Biochemist: The target is a putative pterin-4-alpha-carbinolamine dehydratase from Capsulimonas corticalis: MISDRENLGMMISTVSFDAIKEGDSRMRYPTLTEAEIEEHLQRVPMWTRDGNMLVRTFQFKDFIQALQFVNQAAETAESINHHPDIDIRYNKVTFRLTTHDSGGLTIHDFELAAASDDFADTILG

The starting binder is a nanobody, numbered sequentially along its chain: QVQLQESGGGLVQPGGSLRLSCIASGRVSSTFEFGWFRQVPGKERTFVSGITWRYGFTYYVNSVKGRFTISRDRAKNTVYLQMNSLKPEDTAVYYCAARLYGSRNYYWGQGTQVTVSS

The predicted pose of the binder on its target:
């Protein structure tokens, strides 16, 4: 069997794949332990923990920048199918992140937190 | 559209160390996550460790915490698994896997054998 993987949605002759396995898609990351959360928070130091949520309030120059931030974050949230709770108060945007299906925080919450920080940094310059 | 090739397996004594590598070729999106799985003959593949591609957040199953470290080098399109304090029960074929966040479809490598015996 030629071991090359397919470059398309359907298998093509240069790769032979039964490498994508339906059973593996059932796995969800378990919620992180307290120690893991503390470790990962060091990577996103502007975020605070409120129970099972990560919380950050971003402050922008004006309402236009706040909306620009929300729209940029929304693109990432859609692409990874993981969405924050969003509260917009004029130039302040509060994000609350959790993994509802797991009942707490997972590494996906931290990934989105880090992405959100980068979007805010880009807008604030 | 992503192809994965593992290396670094081998025979090692209990208490020893190995470093597995997984080189990804093709298009690796910033929204990918990578992981290591392992399989003992006759049993299902089981998850070992995962890492998010862009920002590098990690997760480990309890049986390997403190002994295994997953990492990635985005410039080399490579994911690593440093395995320390190896035990006979770590003996398995280790597979690298990649997927877009939340996707049910994984891309798999061919596997690399790790054997821990005296």

Where does it sit?

Structural biologist: Its CDR2 lies against target helices bearing H40, R43 and the stretch from I107 to D118. CDR1 and CDR3 reach target I80 and H108, while framework residues cover the target loop containing M27 and Y29. All the structures and changes in binding here come from computation, with nothing measured at the bench.

Biochemist: With the starting design as the reference, what does Y55W in CDR2 do?

Structural biologist: Predicted binding is reduced. Binder Y55 rests against target E111, A114, A115 and D118 and hydrogen-bonds to D118. Tryptophan keeps the packing and the backbone bonds to target R43 and E111, but loses the D118 bond, and the pose shifts. That suggests the tyrosine hydroxyl is worth more than a larger ring.

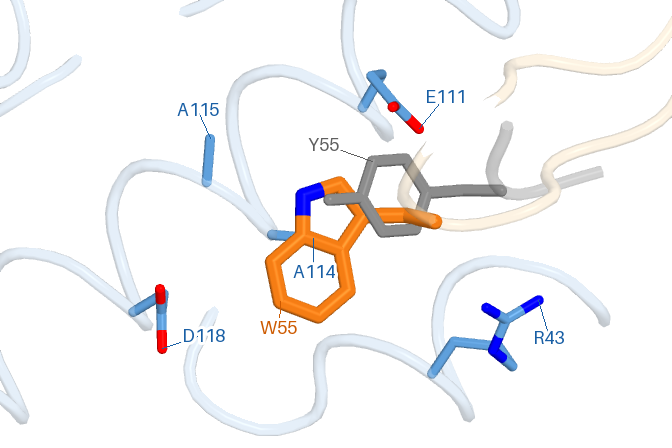
Y55W is shown with the old side chain in gray, the new one in orange, and target R43, E111, A114, A115 and D118 in blue. Only one of the repeated predictions is pictured each time, with dashes for its possible hydrogen bonds; some don't hold up in repeat predictions, and the text doesn't count them.

Biochemist: What about E33R, G56I and R99N, one in each CDR?

Structural biologist: This is a far poorer predicted binder. In the reference, binder E33 hydrogen-bonds to target Y29 and H108, while G56 and R99 only graze the surface. The variant cannot be placed reliably, so its contacts are unknown and no single edit can be blamed.

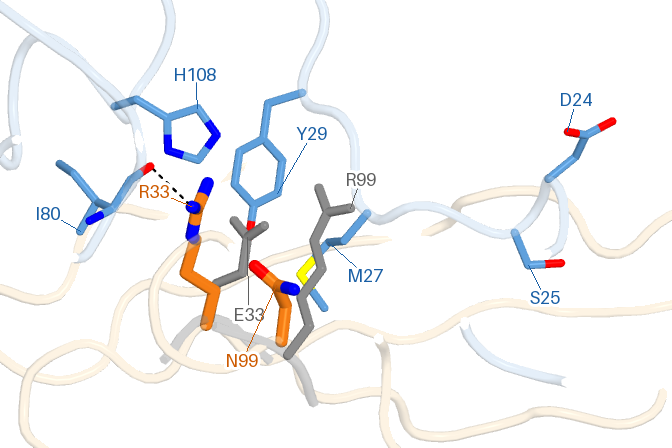
E33R and R99N are shown with target M27, Y29, I80 and H108.

Biochemist: And Y106K in CDR3?

Structural biologist: Predicted binding is essentially unchanged, so the reference stays. The tyrosine only brushes target I20 and M27, and lysine finds no lasting partner. Although the pose moves, there seems to be little to lose at this position.

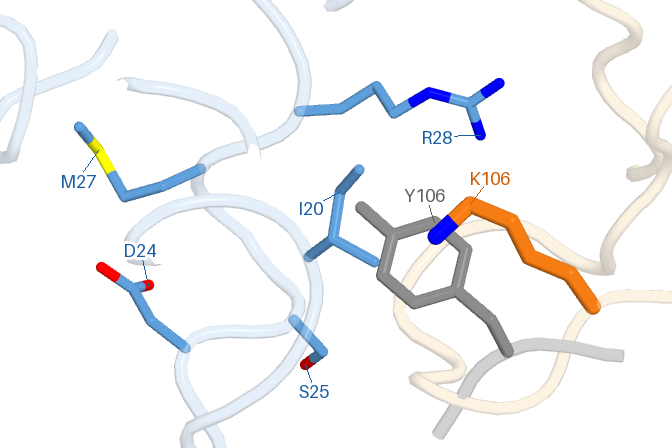
Y106K is shown with target I20, D24 and M27.

Biochemist: How does E33R fare alone?

Structural biologist: Predicted binding is greatly reduced. Arginine lies against target Y29, H108 and E111 and still bonds to H108, but the hydrogen bond to Y29 disappears. In the shifted pose, binder Y59 also loses its packing against that ring. A compact carboxylate, able to accept a bond from the tyrosine hydroxyl, probably suits this spot better than a long cation.

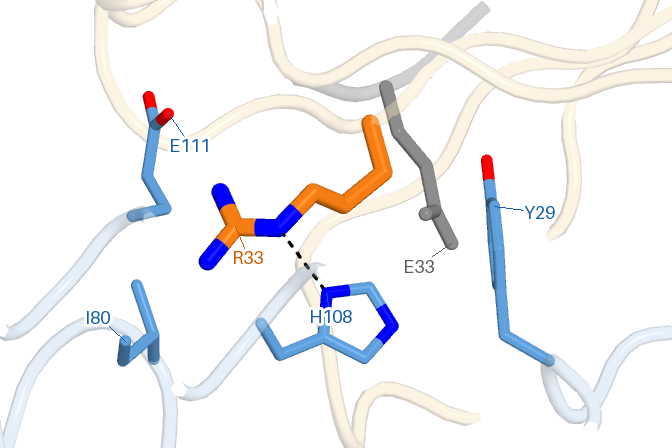
E33R is shown with target Y29, I80, H108 and E111.

Biochemist: What happens with E33Q, G50K and Y106F?

Structural biologist: Predicted binding is sharply reduced, and no dependable pose emerges. Glutamine removes the charge from the binder's link to target Y29 and H108. Lysine adds bulk in CDR2 where glycine just meets Y29, and phenylalanine removes a hydroxyl from a peripheral residue. Disruption around target Y29 is plausible, but these edits cannot be separated.

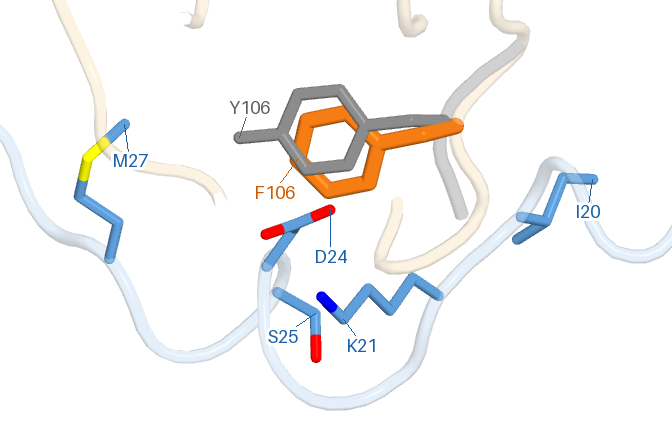
Y106F is shown with target I20, D24 and M27, with the variant laid onto the earlier design's pose.

Biochemist: And T31S in CDR1, with G56L and F57L in CDR2?

Structural biologist: That is a much poorer predicted binder. In the reference, binder T31 touches target I80, G56 skims R43 and E111, and F57 nestles among target H40, R43, I107, F110, E111 and A114. Losing that well-surrounded ring could be costly, as could replacing a flexible glycine, but without a trustworthy pose both remain guesses.

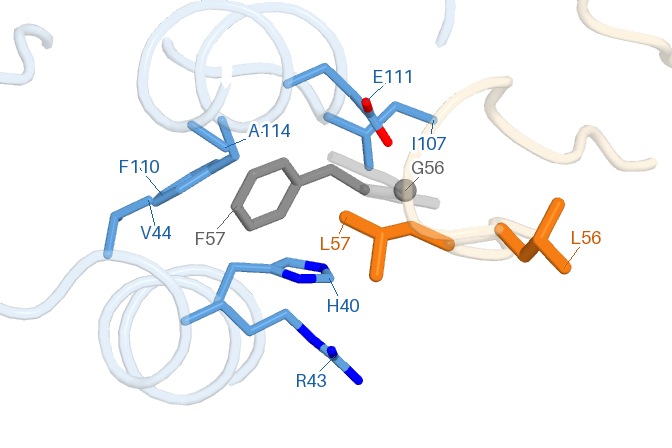
F57L and G56L are shown with target H40, R43, I107, F110 and E111.

Biochemist: What does T52Y do in CDR2?

Structural biologist: It reduces predicted binding. Threonine sits against target I107 and E111 and hydrogen-bonds to E111. Tyrosine bonds to target H108 instead, while binder E33 loses its own bond to H108 and binder F47 leaves target Y29. The large ring appears to gain its contact at its neighbours' expense.

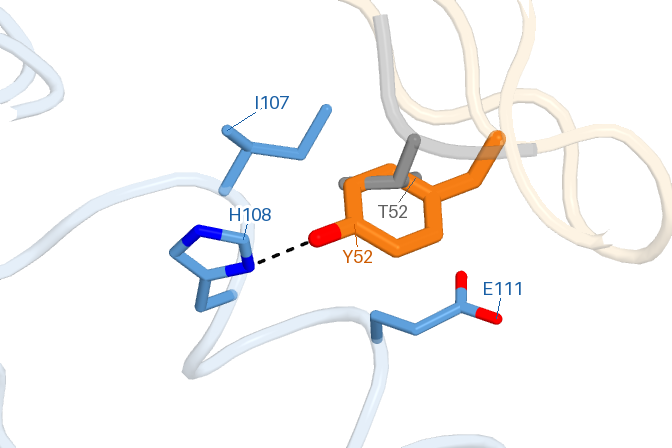
T52Y is shown with target I107, H108 and E111.

Biochemist: And N105G in CDR3?

Structural biologist: Predicted binding is improved, and this design becomes the reference. Asparagine has no stable contact, and glycine only skims target D18 and K21. However, the nanobody resettles: its F32 now meets target I80, H108 and E111, while its T31 leaves I80. The benefit is probably indirect, perhaps arising from glycine's greater backbone freedom.

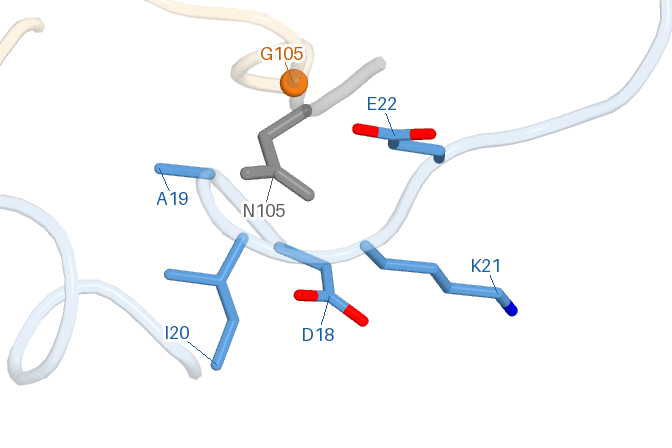
N105G is shown with target D18, I20 and K21.

Biochemist: What about T31I, G56E and G102N?

Structural biologist: Together they give a better predicted binder, and all are carried forward. In CDR3, N102 keeps glycine's backbone-to-backbone bond with target S79 and adds packing there. Binder position 31 remains without a lasting contact, and 56 still only grazes target R43 and E111. Binder Y107 leaves target F17 as the pose shifts. The closer fit at S79 may help, though its effect is not isolated.

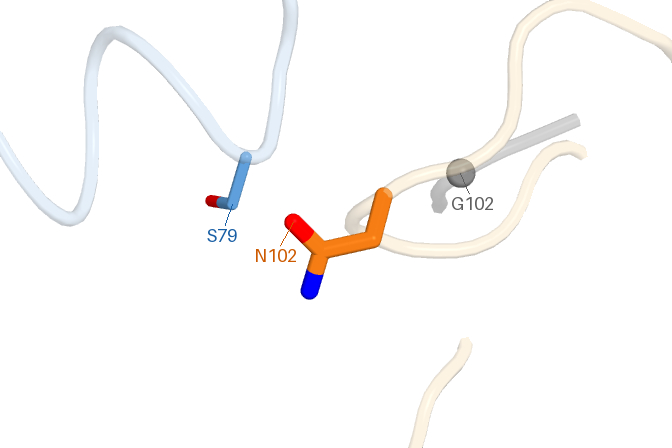
G102N is shown with target S79.

Biochemist: How do F32Y, T52Q and E56T fare?

Structural biologist: Predicted binding is greatly reduced. Binder Y32 holds target I80 but loses H108 and E111, and Q52 keeps the bond to target E111 but loses I107. Binder T56 gains hydrogen bonds to target R43, yet binder Y55 and Y59 each give up some packing. The new polar contacts apparently cannot make up for a looser fit.

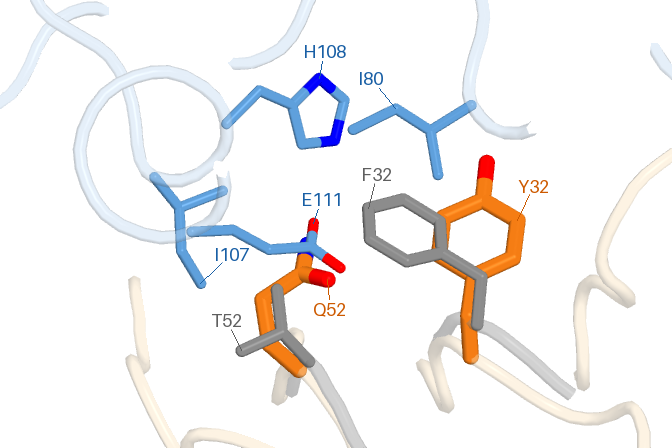
F32Y and T52Q are shown with target I80, I107, H108 and E111.

Biochemist: And T52S, W53Y and R54K, all in CDR2?

Structural biologist: Predicted binding is improved, making this the new reference. Serine retains the bond to target E111 while giving up I107, and binder positions 53 and 54 have little or no contact before or after. Elsewhere, binder Y60 gains a backbone bond to target E36, R99 bonds to target H108, and Y106 settles on target I20, although binder F32 and Y59 lose some packing. The smaller side chains may let these other contacts form.

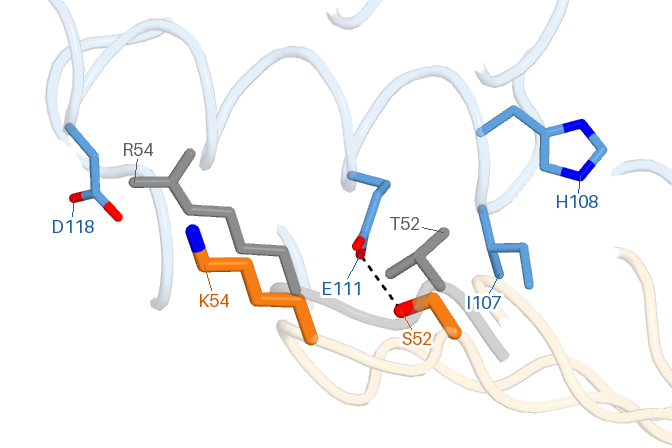
T52S and R54K are shown with target I107, H108, E111 and D118.

Biochemist: What comes of F57L, Y59T and G105D?

Structural biologist: A far poorer predicted binder. In CDR2, L57 no longer reaches target A114, and T59 keeps target Y29 and I107 but loses P30. Binder D105 lacks even glycine's faint contact with target F17. Framework contacts with target I20 and M27 are lost too. Shrinking both aromatic residues is a likely cause, though losing the glycine may contribute.

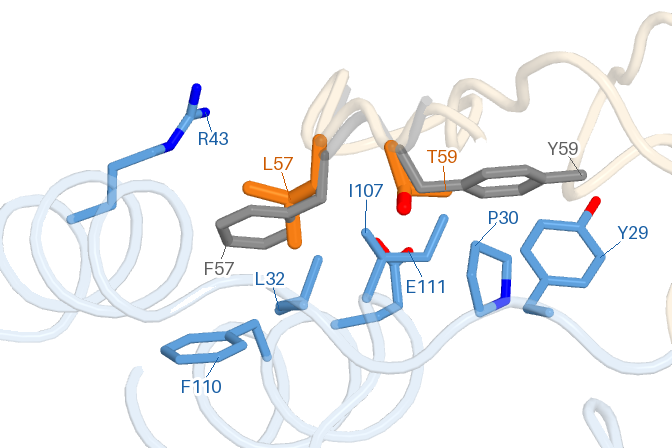
F57L and Y59T are shown with target Y29, P30, R43, I107 and F110.

Biochemist: And F32G, Y59F and Y106L?

Structural biologist: Predicted binding is about the same, and the edits are not kept. Binder F59 matches tyrosine's contacts with target Y29, P30 and I107, suggesting the hydroxyl is dispensable. Glycine gives up target I80, but binder Y53 takes over there, which may compensate. Leucine only brushes target I20, where tyrosine packs.

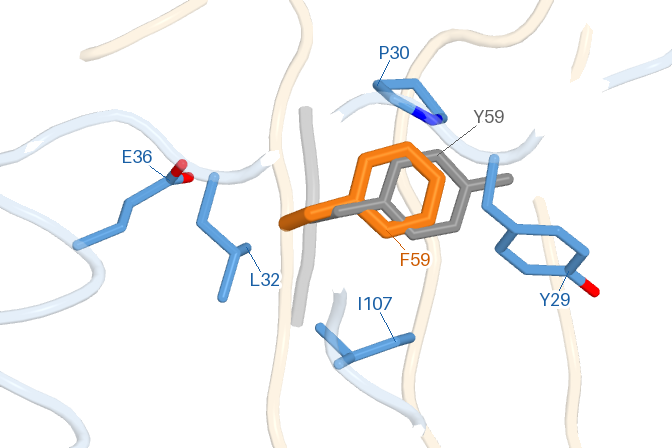
Y59F is shown with target Y29, P30 and I107.

Biochemist: What about F32Y, E33D and Y59T?

Structural biologist: Predicted binding is reduced. Binder Y32 adds contact with target H108. The shorter D33 keeps the bonds to target Y29 and H108 but no longer packs against Y29, and T59 trades target P30 for a bond to E36. Binder F37 and F47 both leave target I20, and F47 also leaves M27. Lost packing seems to outweigh the polar gains, which include a salt bridge from binder E44 to target R26.

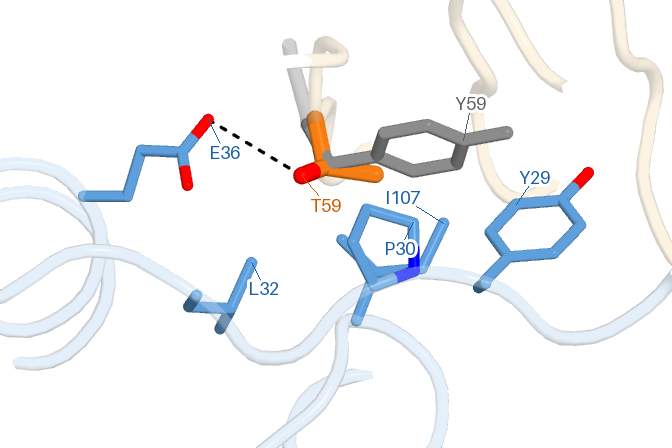
Y59T is shown with target Y29, P30, E36 and I107.

Biochemist: What does Y55E do?

Structural biologist: It reduces predicted binding severely. Glutamate forms a salt bridge with target R43, but of tyrosine's packing partners only A114 remains. The bond to target D118 gives way to a close approach of negative charges, and binder E33 and S52 lose their bonds to target H108 and E111, respectively. Repulsion and the missing ring probably both count.

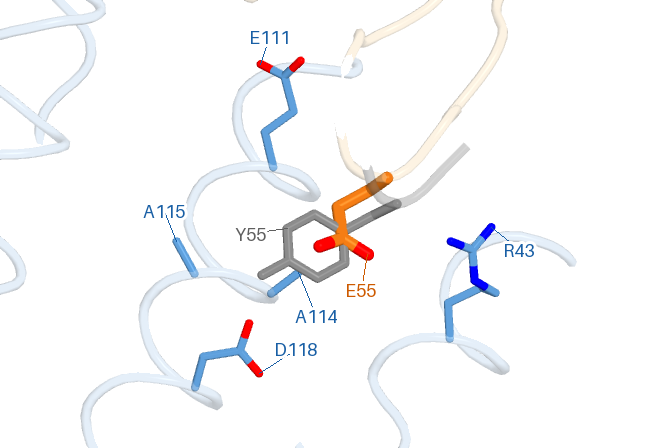
Y55E is shown with target R43, E111, A114, A115 and D118.

Biochemist: And Y59H?

Structural biologist: It is a much poorer predicted binder. Histidine hydrogen-bonds to the target backbone at P30 and T31 and still touches P30 and I107, but leaves Y29. Binder F37 and F47 also lose target I20, and F47 loses M27. This partly nonpolar patch seems to prefer a six-membered hydrophobic ring to a smaller, polar one.

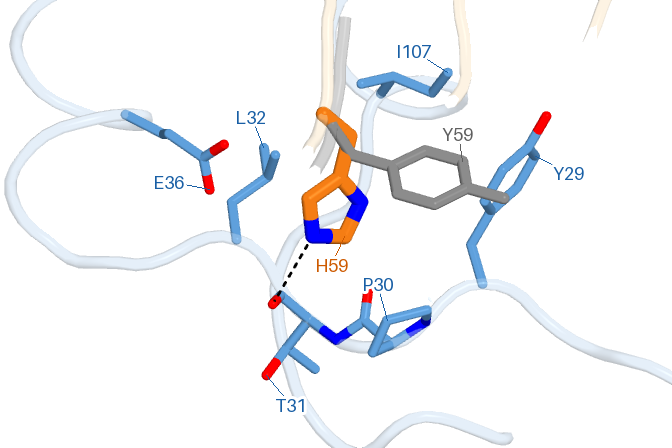
Y59H is shown with target Y29, P30, T31, L32 and I107.

Biochemist: Which design is best overall?

Structural biologist: The one carrying T31I, T52S, W53Y, R54K, G56E, G102N and N105G. It is a far better predicted binder than the start, with a confidently modelled interface: QVQLQESGGGLVQPGGSLRLSCIASGRVSSIFEFGWFRQVPGKERTFVSGISYKYEFTYYVNSVKGRFTISRDRAKNTVYLQMNSLKPEDTAVYYCAARLYNSRGYYWGQGTQVTVSS

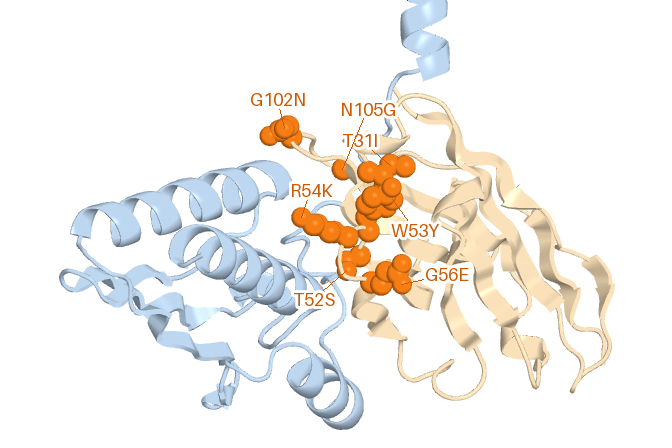
The final complex is shown with the target in pale blue, the binder in pale orange, and side chains that differ from the start as orange spheres.

Biochemist: So what does this target want from a binder?

Structural biologist: The predictions favor an aromatic CDR2. Binder position 55 does best as tyrosine, covering target A114 and A115 and bonding to D118. Phenylalanine at 57 fits between the target helices, although its replacement is seen only alongside other edits. Position 59 suits tyrosine, or apparently phenylalanine, against target Y29, P30 and I107.

Around these, the predictions favor glutamate at binder 33 to link target Y29 and H108, and a small hydroxyl-bearing residue at 52 for target E111. Glycine is preferred at binder 105, and asparagine at 102 may help against target S79. Framework F37 and F47 cover the target loop around I20, while binder 32 and 106 appear more tolerant.

They disfavor arginine at binder 33, bulk at 52, an acid at 55 beside target D118, and smaller polar residues at 59. On this surface, a new hydrogen bond or salt bridge seldom improves predicted binding when it displaces one of the central aromatic rings.